Mutating a nanobody against a bacterial nucleotidyltransferase family protein

The target was a bacterial nucleotidyltransferase family protein: MIDPRFLQVLHTIHERLSDSAVSWALTGSLGFALQGVPVEPHDIDIQTDEVGAYAIEERLSEWVSSRVNFSSTERIRSHFGALTIGGIRVEIMGAIQKRLEDGTWEDPVDLACHKRIVEVEGMRVPVLSLEYEVQAYRKLGRFERAALLEEWLRRDADRRVSAASESA

The starting nanobody, numbered sequentially along its chain, was: QGQLVESGGGLVQPGGSLRLSCADAGDILSNSDAAWYRQAPGKERELVARIDVGGITDYADFVKGRFTISRDNAKSTLYLQMNSLKPEDTAMYYCAREEGYFGFRIYWGQGTRVTVSA

Folding the sequences together gives this model.
Amino acid sequence: MIDPRFLQVLHTIHERLSDSAVSWALTGSLGFALQGVPVEPHDIDIQTDEVGAYAIEERLSEWVSSRVNFSSTERIRSHFGALTIGGIRVEIMGAIQKRLEDGTWEDPVDLACHKRIVEVEGMRVPVLSLEYEVQAYRKLGRFERAALLEEWLRRDADRRVSAASESA
Amino acid sequence: QGQLVESGGGLVQPGGSLRLSCADAGDILSNSDAAWYRQAPGKERELVARIDVGGITDYADFVKGRFTISRDNAKSTLYLQMNSLKPEDTAMYYCAREEGYFGFRIYWGQGTRVTVSA
């Protein structure tokens, strides 16, 4: 069960972004939980493109706790910023790139290829697909986490096939 | 803003064992992803092991079951048990607290030296 505080903050975010051309999607534990994975959210994570990162910062400017700027570790980089809304940390990651084994950086992720829509409390919420998240974990060497999501994905596909057969 | 303090490094013979500890006096590691990294002379810092907030662990391929990451929530302490040590494990070992999605913010300790030599 998702802590209602996270859904309340999600309503605020959704409302502030609903009239914009900003391309965004939830990722991380809230995105997993909204897709039925049995995890407890710890914060809210938003992926977007480069322009979107600064647009989200502006539209939610009253809650900015860390201004969006280009940030990089050895393995991952993005236009990164943070908000605090209702005591919950919200992270913004624009144009996320992962460093490949050969030392080069992947192209920025194309969100349109990986978005799914989840309906929750009257909101149409974009989330990144679990298939994308499995591949992201593998690229970052998080193989145990990737395997757990992959197993959930297989079970969920079986449930959907069974449900569709019953409806038909 | 806690400071991460590593201990337990030293000189050990090949095949030996060491247990590294990392204390965060100002914060609770159990609310963050935590990791051990290492850096050999002339090489880039590399991940050794990670334990996430939910307790899921991941290990670098070179570990091959020889090392075990764990943490004690009550003591805010991260551990690395290192067994079957090899000369190529010689490096400076760093505790890290990883915040944000996929560790966009990393807070480093000062490191503890491990030397594996005959």
């Amino acid at each position: 069960m998702i802590d209602p505080r996270f859904l309340q903050v999600l309503h605020t975010i959704h409302e502030r972004l609903s009239d914009s051309a900003v391309s965004w999607a939830l990722t991380g534990s809230l995105g997993f939980a909204l897709q039925g994975v049995p995890v407890e959210p710890h914060d809210i994570d938003i992926q977007t493109d480069e322009v979107g990162a600064y647009a989200i910062e502006e539209r939610l400017s009253e809650w900015v706790s860390s201004r969006v700027n280009f940030s990089s570790t050895e393995r991952i980089r993005s236009h990164f910023g943070a908000l605090t809304i209702g005591g919950i940390r919200v992270e913004i990651m624009g144009a996320i790139q992962k460093r490949l084994e050969d030392g080069t950086w992947e192209d920025p992720v194309d969100l349109a290829c990986h978005k799914r829509i989840v309906e929750v409390e009257g909101m149409r919420v974009p989330v990144l697909s679990l298939e994308y998240e499995v591949q992201a974990y593998r690229k970052l060497g998080r193989f145990e986490r990737a395997a757990l999501l992959e197993e959930w994905l297989r079970r969920d596909a079986d449930r959907r096939v069974s449900a569709a057969s019953e409806s038909a | 803003q806690g400071q991460l303090v590593e201990s337990g490094g030293g000189l050990v013979q090949p095949g030996g064992s060491l247990r590294l500890s990392c204390a965060d006096a100002g914060d609770i590691l159990s609310n963050s992803d935590a990791a051990w990294y290492r850096q050999a002379p002339g090489k880039e810092r590399e991940l050794v092991a990670r334990i996430d907030v939910g307790g899921i662990t991941d290990y670098a391929d070179f570990v091959k079951g020889r090392f075990t990451i764990s943490r004690d929530n009550a003591k805010s302490t991260l551990y690395l048990q290192m067994n079957s040590l090899k000369p190529e494990d010689t490096a400076m070992y760093y505790c890290a607290r990883e915040e944000g999605y996929f560790g966009f913010r990393i807070y480093w300790g000062q490191g503890t030296r491990v030397t594996v030599s005959a």

All structures and binding effects here were computed, not measured, and may be mistaken.

In the first variant, with serine in place of the binder's Asp58 in CDR2, predicted binding was weaker than at the start. Aspartate had rested against target Arg142 and hydrogen-bonded to the backbone of Phe143 and Glu144. The variant could not be placed reliably, but short, neutral serine probably suited that backbone less well than a carboxylate.

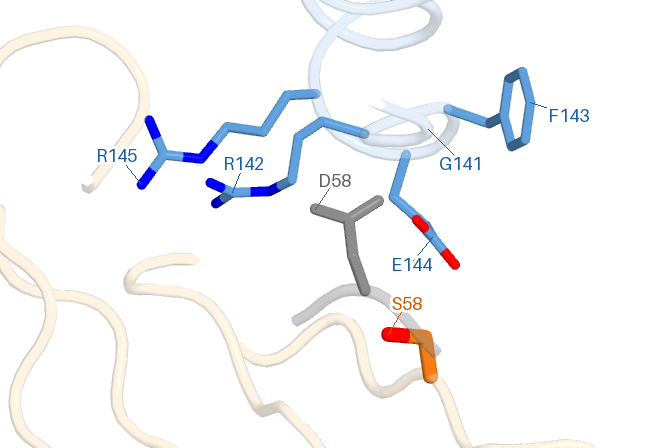
Serine (orange) in place of Asp58 (gray), with target residues Gly141 to Arg145 (blue). These views use one predicted model apiece and draw its polar contacts as dashes; a bond that most other predictions lack is treated as absent in the text.

With lysine in place of Tyr101 in CDR3, predicted binding was enhanced, and this variant became the current lead. Tyrosine had hydrogen-bonded to target Glu133, whereas lysine formed a salt bridge with it. Lysine gave up target Gly28 and Asp45, but stayed against Met93, reached Tyr137 and hydrogen-bonded to Thr27. A flexible, positive side chain seemed to suit this acidic site.

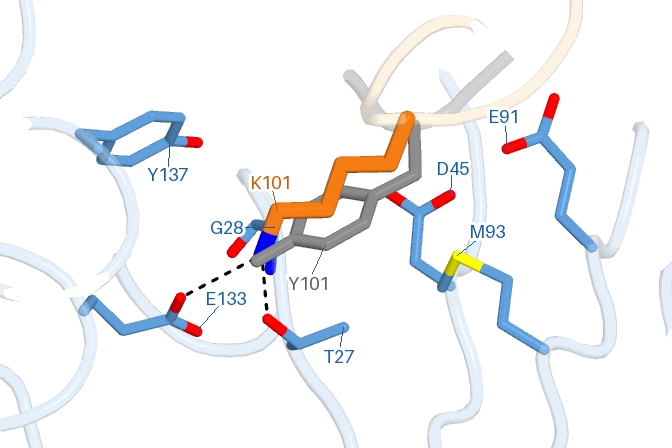
Lysine in place of Tyr101, with target Thr27, Glu91, Met93, Glu133 and Tyr137.

With asparagine in place of both Gly100 and Phe104 in CDR3, the modelled interaction suffered greatly. Gly100 had only grazed the target, while Phe104 had covered a largely hydrophobic patch including target Ile76, Phe80, Met93 and Ile96. A polar amide may have matched that patch poorly, but no dependable structure emerged and neither mutation was tested alone.

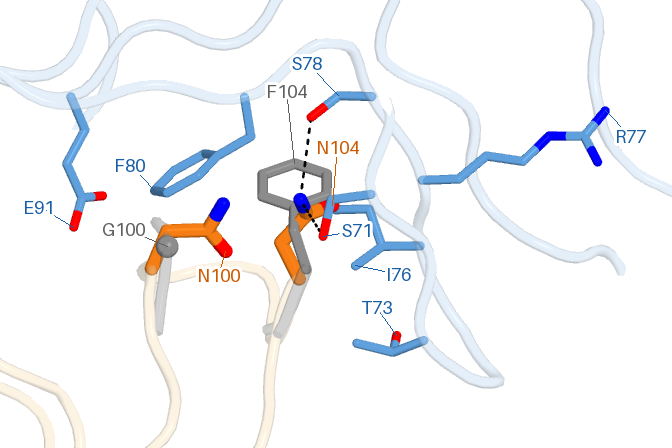
Asparagines in place of Gly100 and Phe104, with target Ile76, Phe80 and Glu91.

Given asparagine in place of both Thr57 in CDR2 and Gly103 in CDR3, the binder was predicted to hold far more loosely. Thr57 had brushed target Glu144, and Gly103 had lightly touched target Thr73, Ile76 and Arg142. These faint contacts did not explain the loss, and the variant's placement was uncertain.

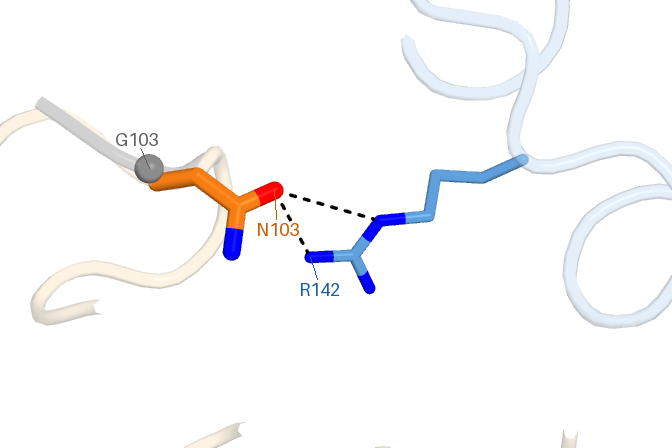
Asparagine in place of Gly103, with target Arg142.

In the variant with valine in place of Ile56, leucine in place of Phe102 and tyrosine in place of Phe104, computed binding was far weaker than in the current lead. Ile56 in CDR2 had lain along target Glu144, Arg145 and Leu148, while both CDR3 rings had touched target Ile76 and Ile96. Each mutation looked conservative, but together they left no trustworthy model of the complex.

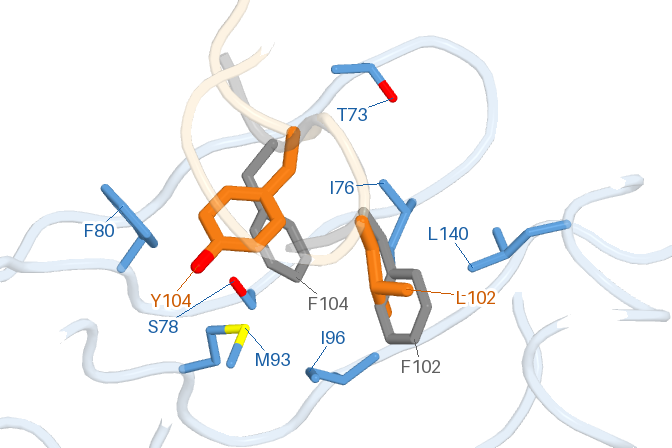
Leucine in place of Phe102 and tyrosine in place of Phe104, with target Ile76, Phe80, Ile96 and Leu140.

With tyrosine in place of Arg50 in CDR2, predicted binding was reduced. Tyrosine kept contact with target Arg142 and removed a close pairing of positive charges, which might have seemed helpful. However, binder Asp33 lost its salt bridge to that arginine, and binder Ile56 lost touch with target Glu144. These indirect costs may have outweighed the relief.

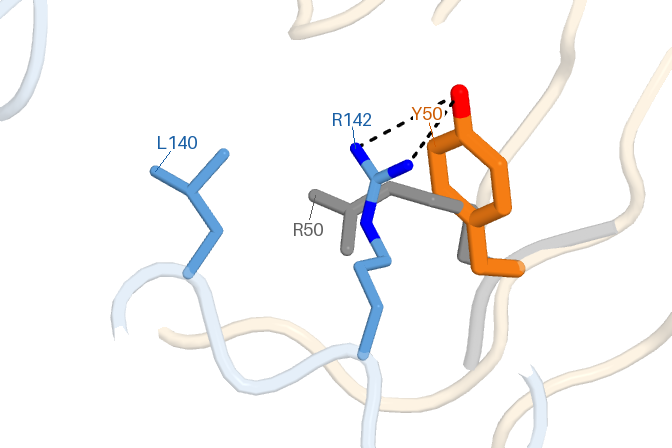
Tyrosine in place of Arg50, with target Leu140 and Arg142.

When leucine in place of Phe102 was tried alone, the modelled interaction suffered greatly. The ring had nestled among target Ile76, Ile96, Tyr137 and Leu140. Branched leucine may have fitted awkwardly there, though no reliable structure showed this. This mutation could have sufficed to spoil the earlier triple variant.

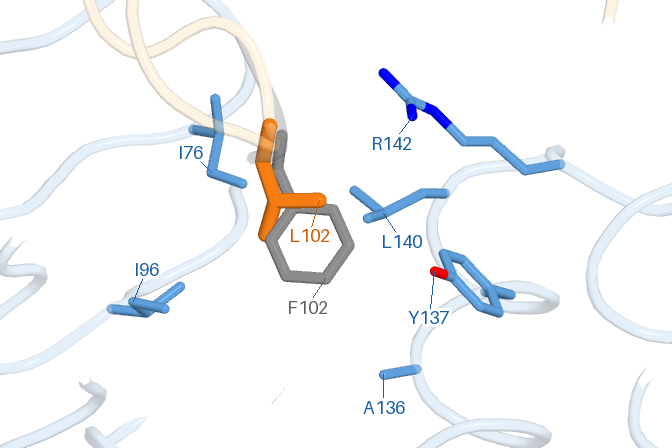
Leucine in place of Phe102, with target Ile76, Ile96, Tyr137 and Leu140.

Once CDR3 carried tryptophan in place of Glu99 and glycine in place of Lys101, the binder was expected to hold far more loosely. Glu99 had formed a salt bridge with target Arg89, and Lys101 another with target Glu133. Removing both charges was a plausible cause, although the variant's position on the target remained unresolved.

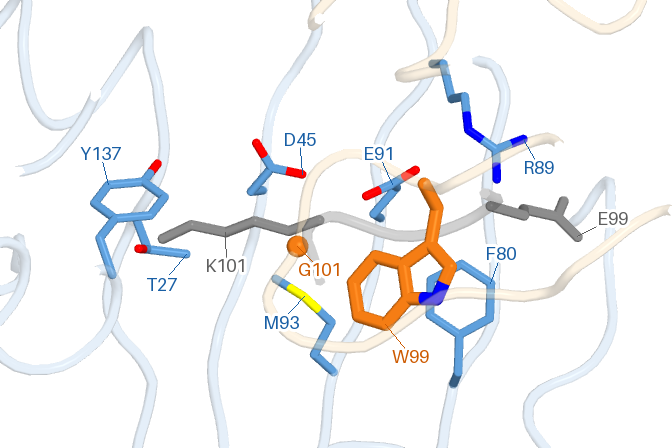
Tryptophan in place of Glu99 and glycine in place of Lys101, overlaid on the current lead's pose, with target Thr27, Phe80, Arg89 and Met93.

In the variant with glutamate in place of Asp52 in CDR2 and valine in place of Phe104 in CDR3, predicted binding was stronger, making it the current lead. Aspartate had paired with target Arg145 alone, while the longer glutamate bridged Arg142 too. Valine kept hydrophobic contact with target Ile76 and Phe80 but no longer reached Met93 or Ile96. Binder Lys101 gained target Gln47 and Ile96 while losing Glu91 and Tyr137. The added salt bridge may have helped, but the two mutations' contributions were not separated here.

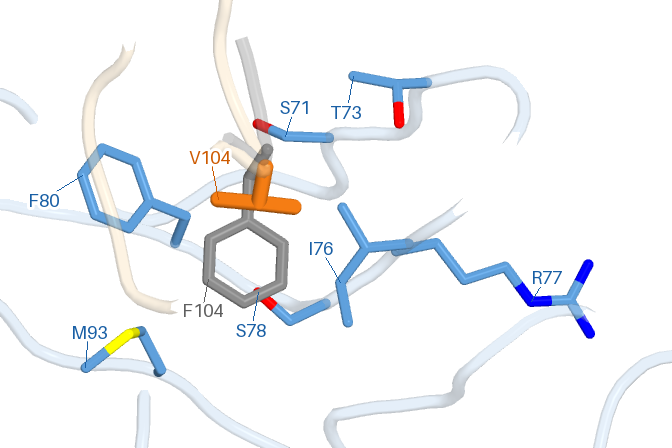
Valine in place of Phe104, with target Ser71, Ile76, Arg77 and Phe80.

With phenylalanine in place of Glu52 and glycine in place of Phe102, computed binding was sharply reduced. The new ring lay against target Arg142 and Arg145 but could form no salt bridges. Glycine surrendered contacts with target Lys98, Ala136 and Tyr137, although the backbone of binder Gly103 gained a hydrogen bond to target Thr73. From this variant alone, either mutation could have been responsible.

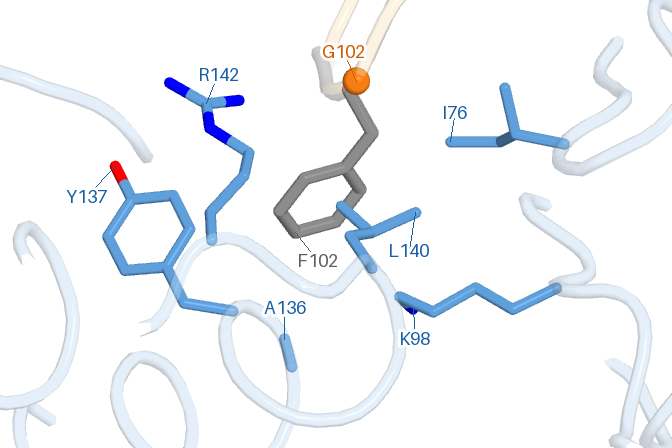
Glycine in place of Phe102, with target Ile76, Ala136, Tyr137 and Leu140.

With aspartate in place of Gly54, valine in place of Ile56 and glycine in place of Phe102, the modelled interaction benefited, and all three entered the current lead. Gly54 in CDR2 had lacked a steady partner, whereas aspartate formed a salt bridge with target Arg145. Valine preserved isoleucine's contacts with target Glu144, Arg145 and Leu148. Gly102 made little contact, but the bond from binder Gly103 to target Thr73 appeared again, perhaps because the loop was more flexible. The ring was thus dispensable in this setting, suggesting that replacing Glu52 had hurt the previous variant.

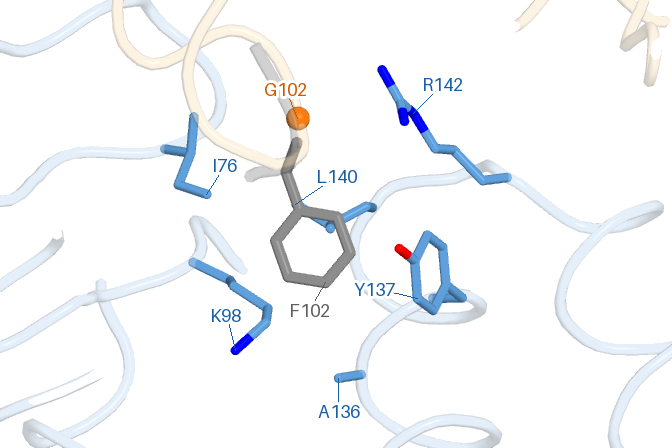
Glycine in place of Phe102, with target Ile76, Lys98, Tyr137 and Arg142.

Given glutamine in place of Arg50, isoleucine in place of Asp58 and lysine in place of Arg105, the binder was predicted to hold far more loosely. Gln50 and Ile58 only skimmed target Arg142, and aspartate's bonds to the target backbone vanished. In CDR3, Arg105 had hydrogen-bonded to target Ser66, Asn69, Ser71 and the Phe80 backbone. Lysine kept the charge but made none of these bonds, probably because it lacked arginine's broad array of donors. Either lost network could have contributed.

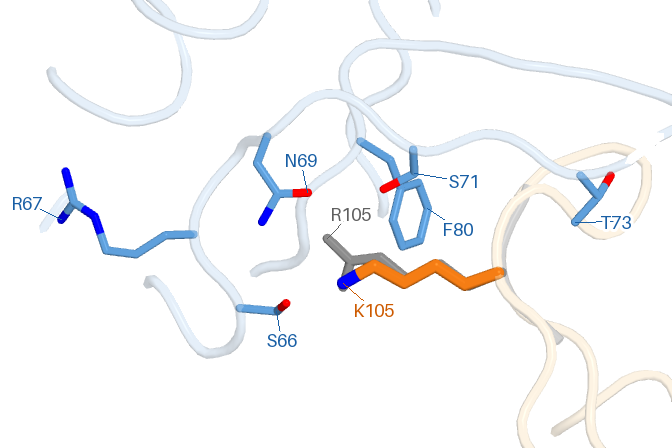
Lysine in place of Arg105, with target Ser66, Asn69, Ser71 and Phe80.

In the variant with aspartate back in place of Glu52, predicted binding was weaker than in the current lead. The shorter acid kept its salt bridge to target Arg145 but lost Arg142, and a new hydrogen bond from binder Asp54 to target His42 did not compensate. This single reversal suggested that reach mattered as well as charge.

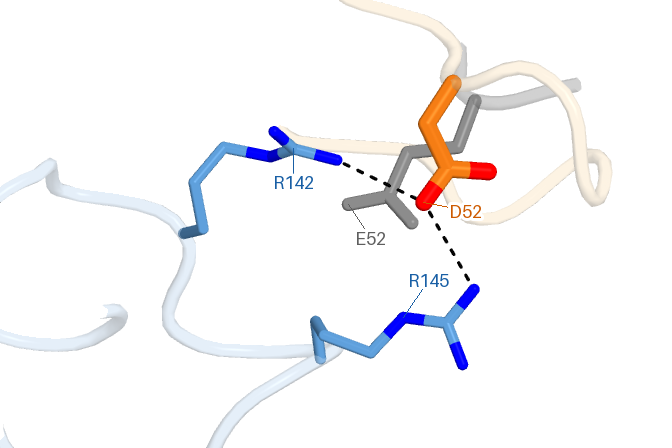
Aspartate in place of Glu52, with target Arg142 and Arg145.

With isoleucine in place of Val53 in CDR2, computed binding was roughly maintained. Both side chains leaned against target His42, and the extra carbon found no new partner. The current lead kept valine.

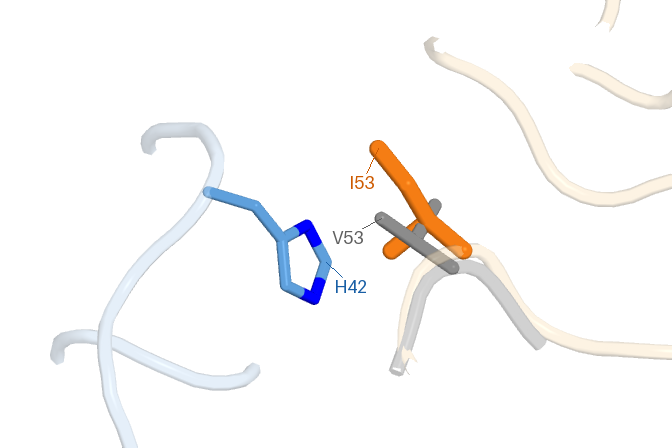
Isoleucine in place of Val53, with target His42.

With valine in place of Gly103 in CDR3, the modelled interaction suffered. The backbone hydrogen bond to target Thr73 survived, but binder Arg97 came near the likewise positive target Arg89, and binder Asp58 no longer rested against target Glu144. A side chain here may have shifted the loop, which would also fit the earlier variant containing Asn103.

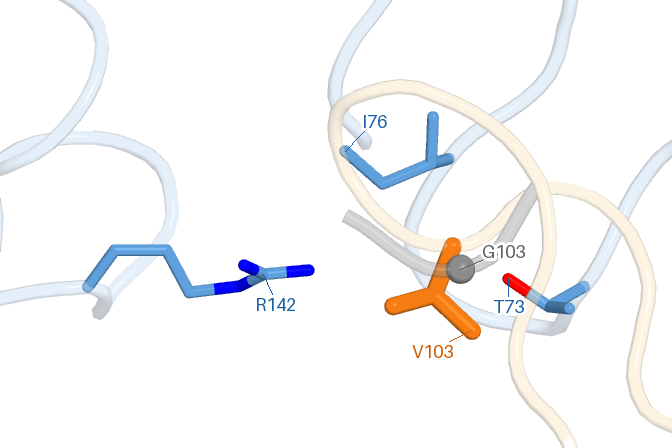
Valine in place of Gly103, with target Thr73, Ile76 and Arg142.

The best design overall carried Glu52, Asp54, Val56, Lys101, Gly102 and Val104. It was predicted to bind far better than the starting nanobody, with a confidently modelled interface.

Its sequence was: QGQLVESGGGLVQPGGSLRLSCADAGDILSNSDAAWYRQAPGKERELVARIEVDGVTDYADFVKGRFTISRDNAKSTLYLQMNSLKPEDTAMYYCAREEGKGGVRIYWGQGTRVTVSA

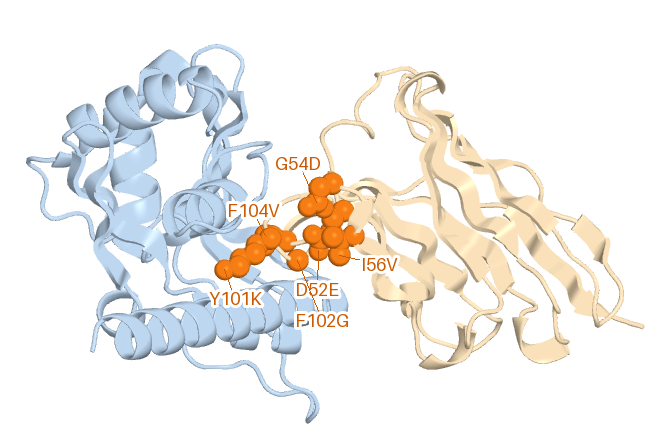
The final complex, with the target pale blue, the binder pale orange and the side chains that differ from the start as orange spheres.

The predictions favored acidic binder residues around target Arg142 and Arg145: a glutamate at 52 long enough to reach both, accompanied by Asp33 and Asp54, with Asp58 holding the neighboring target backbone. In CDR3 they favored lysine at 101 facing target Glu133. The preferred designs also kept Glu99 opposite target Arg89, the hydrogen bonds of Arg105, and hydrophobic side chains at binder positions 56 and 104, where valine sufficed, though these positions were changed only in combination. Position 53 accepted valine or isoleucine, 102 tolerated glycine alongside other mutations, and 103 did best as glycine. The predictions discouraged shortening Glu52, serine at 58, tyrosine at 50, leucine at 102 and valine at 103, as well as combinations that stripped away the salt bridges or hydrogen-bond networks.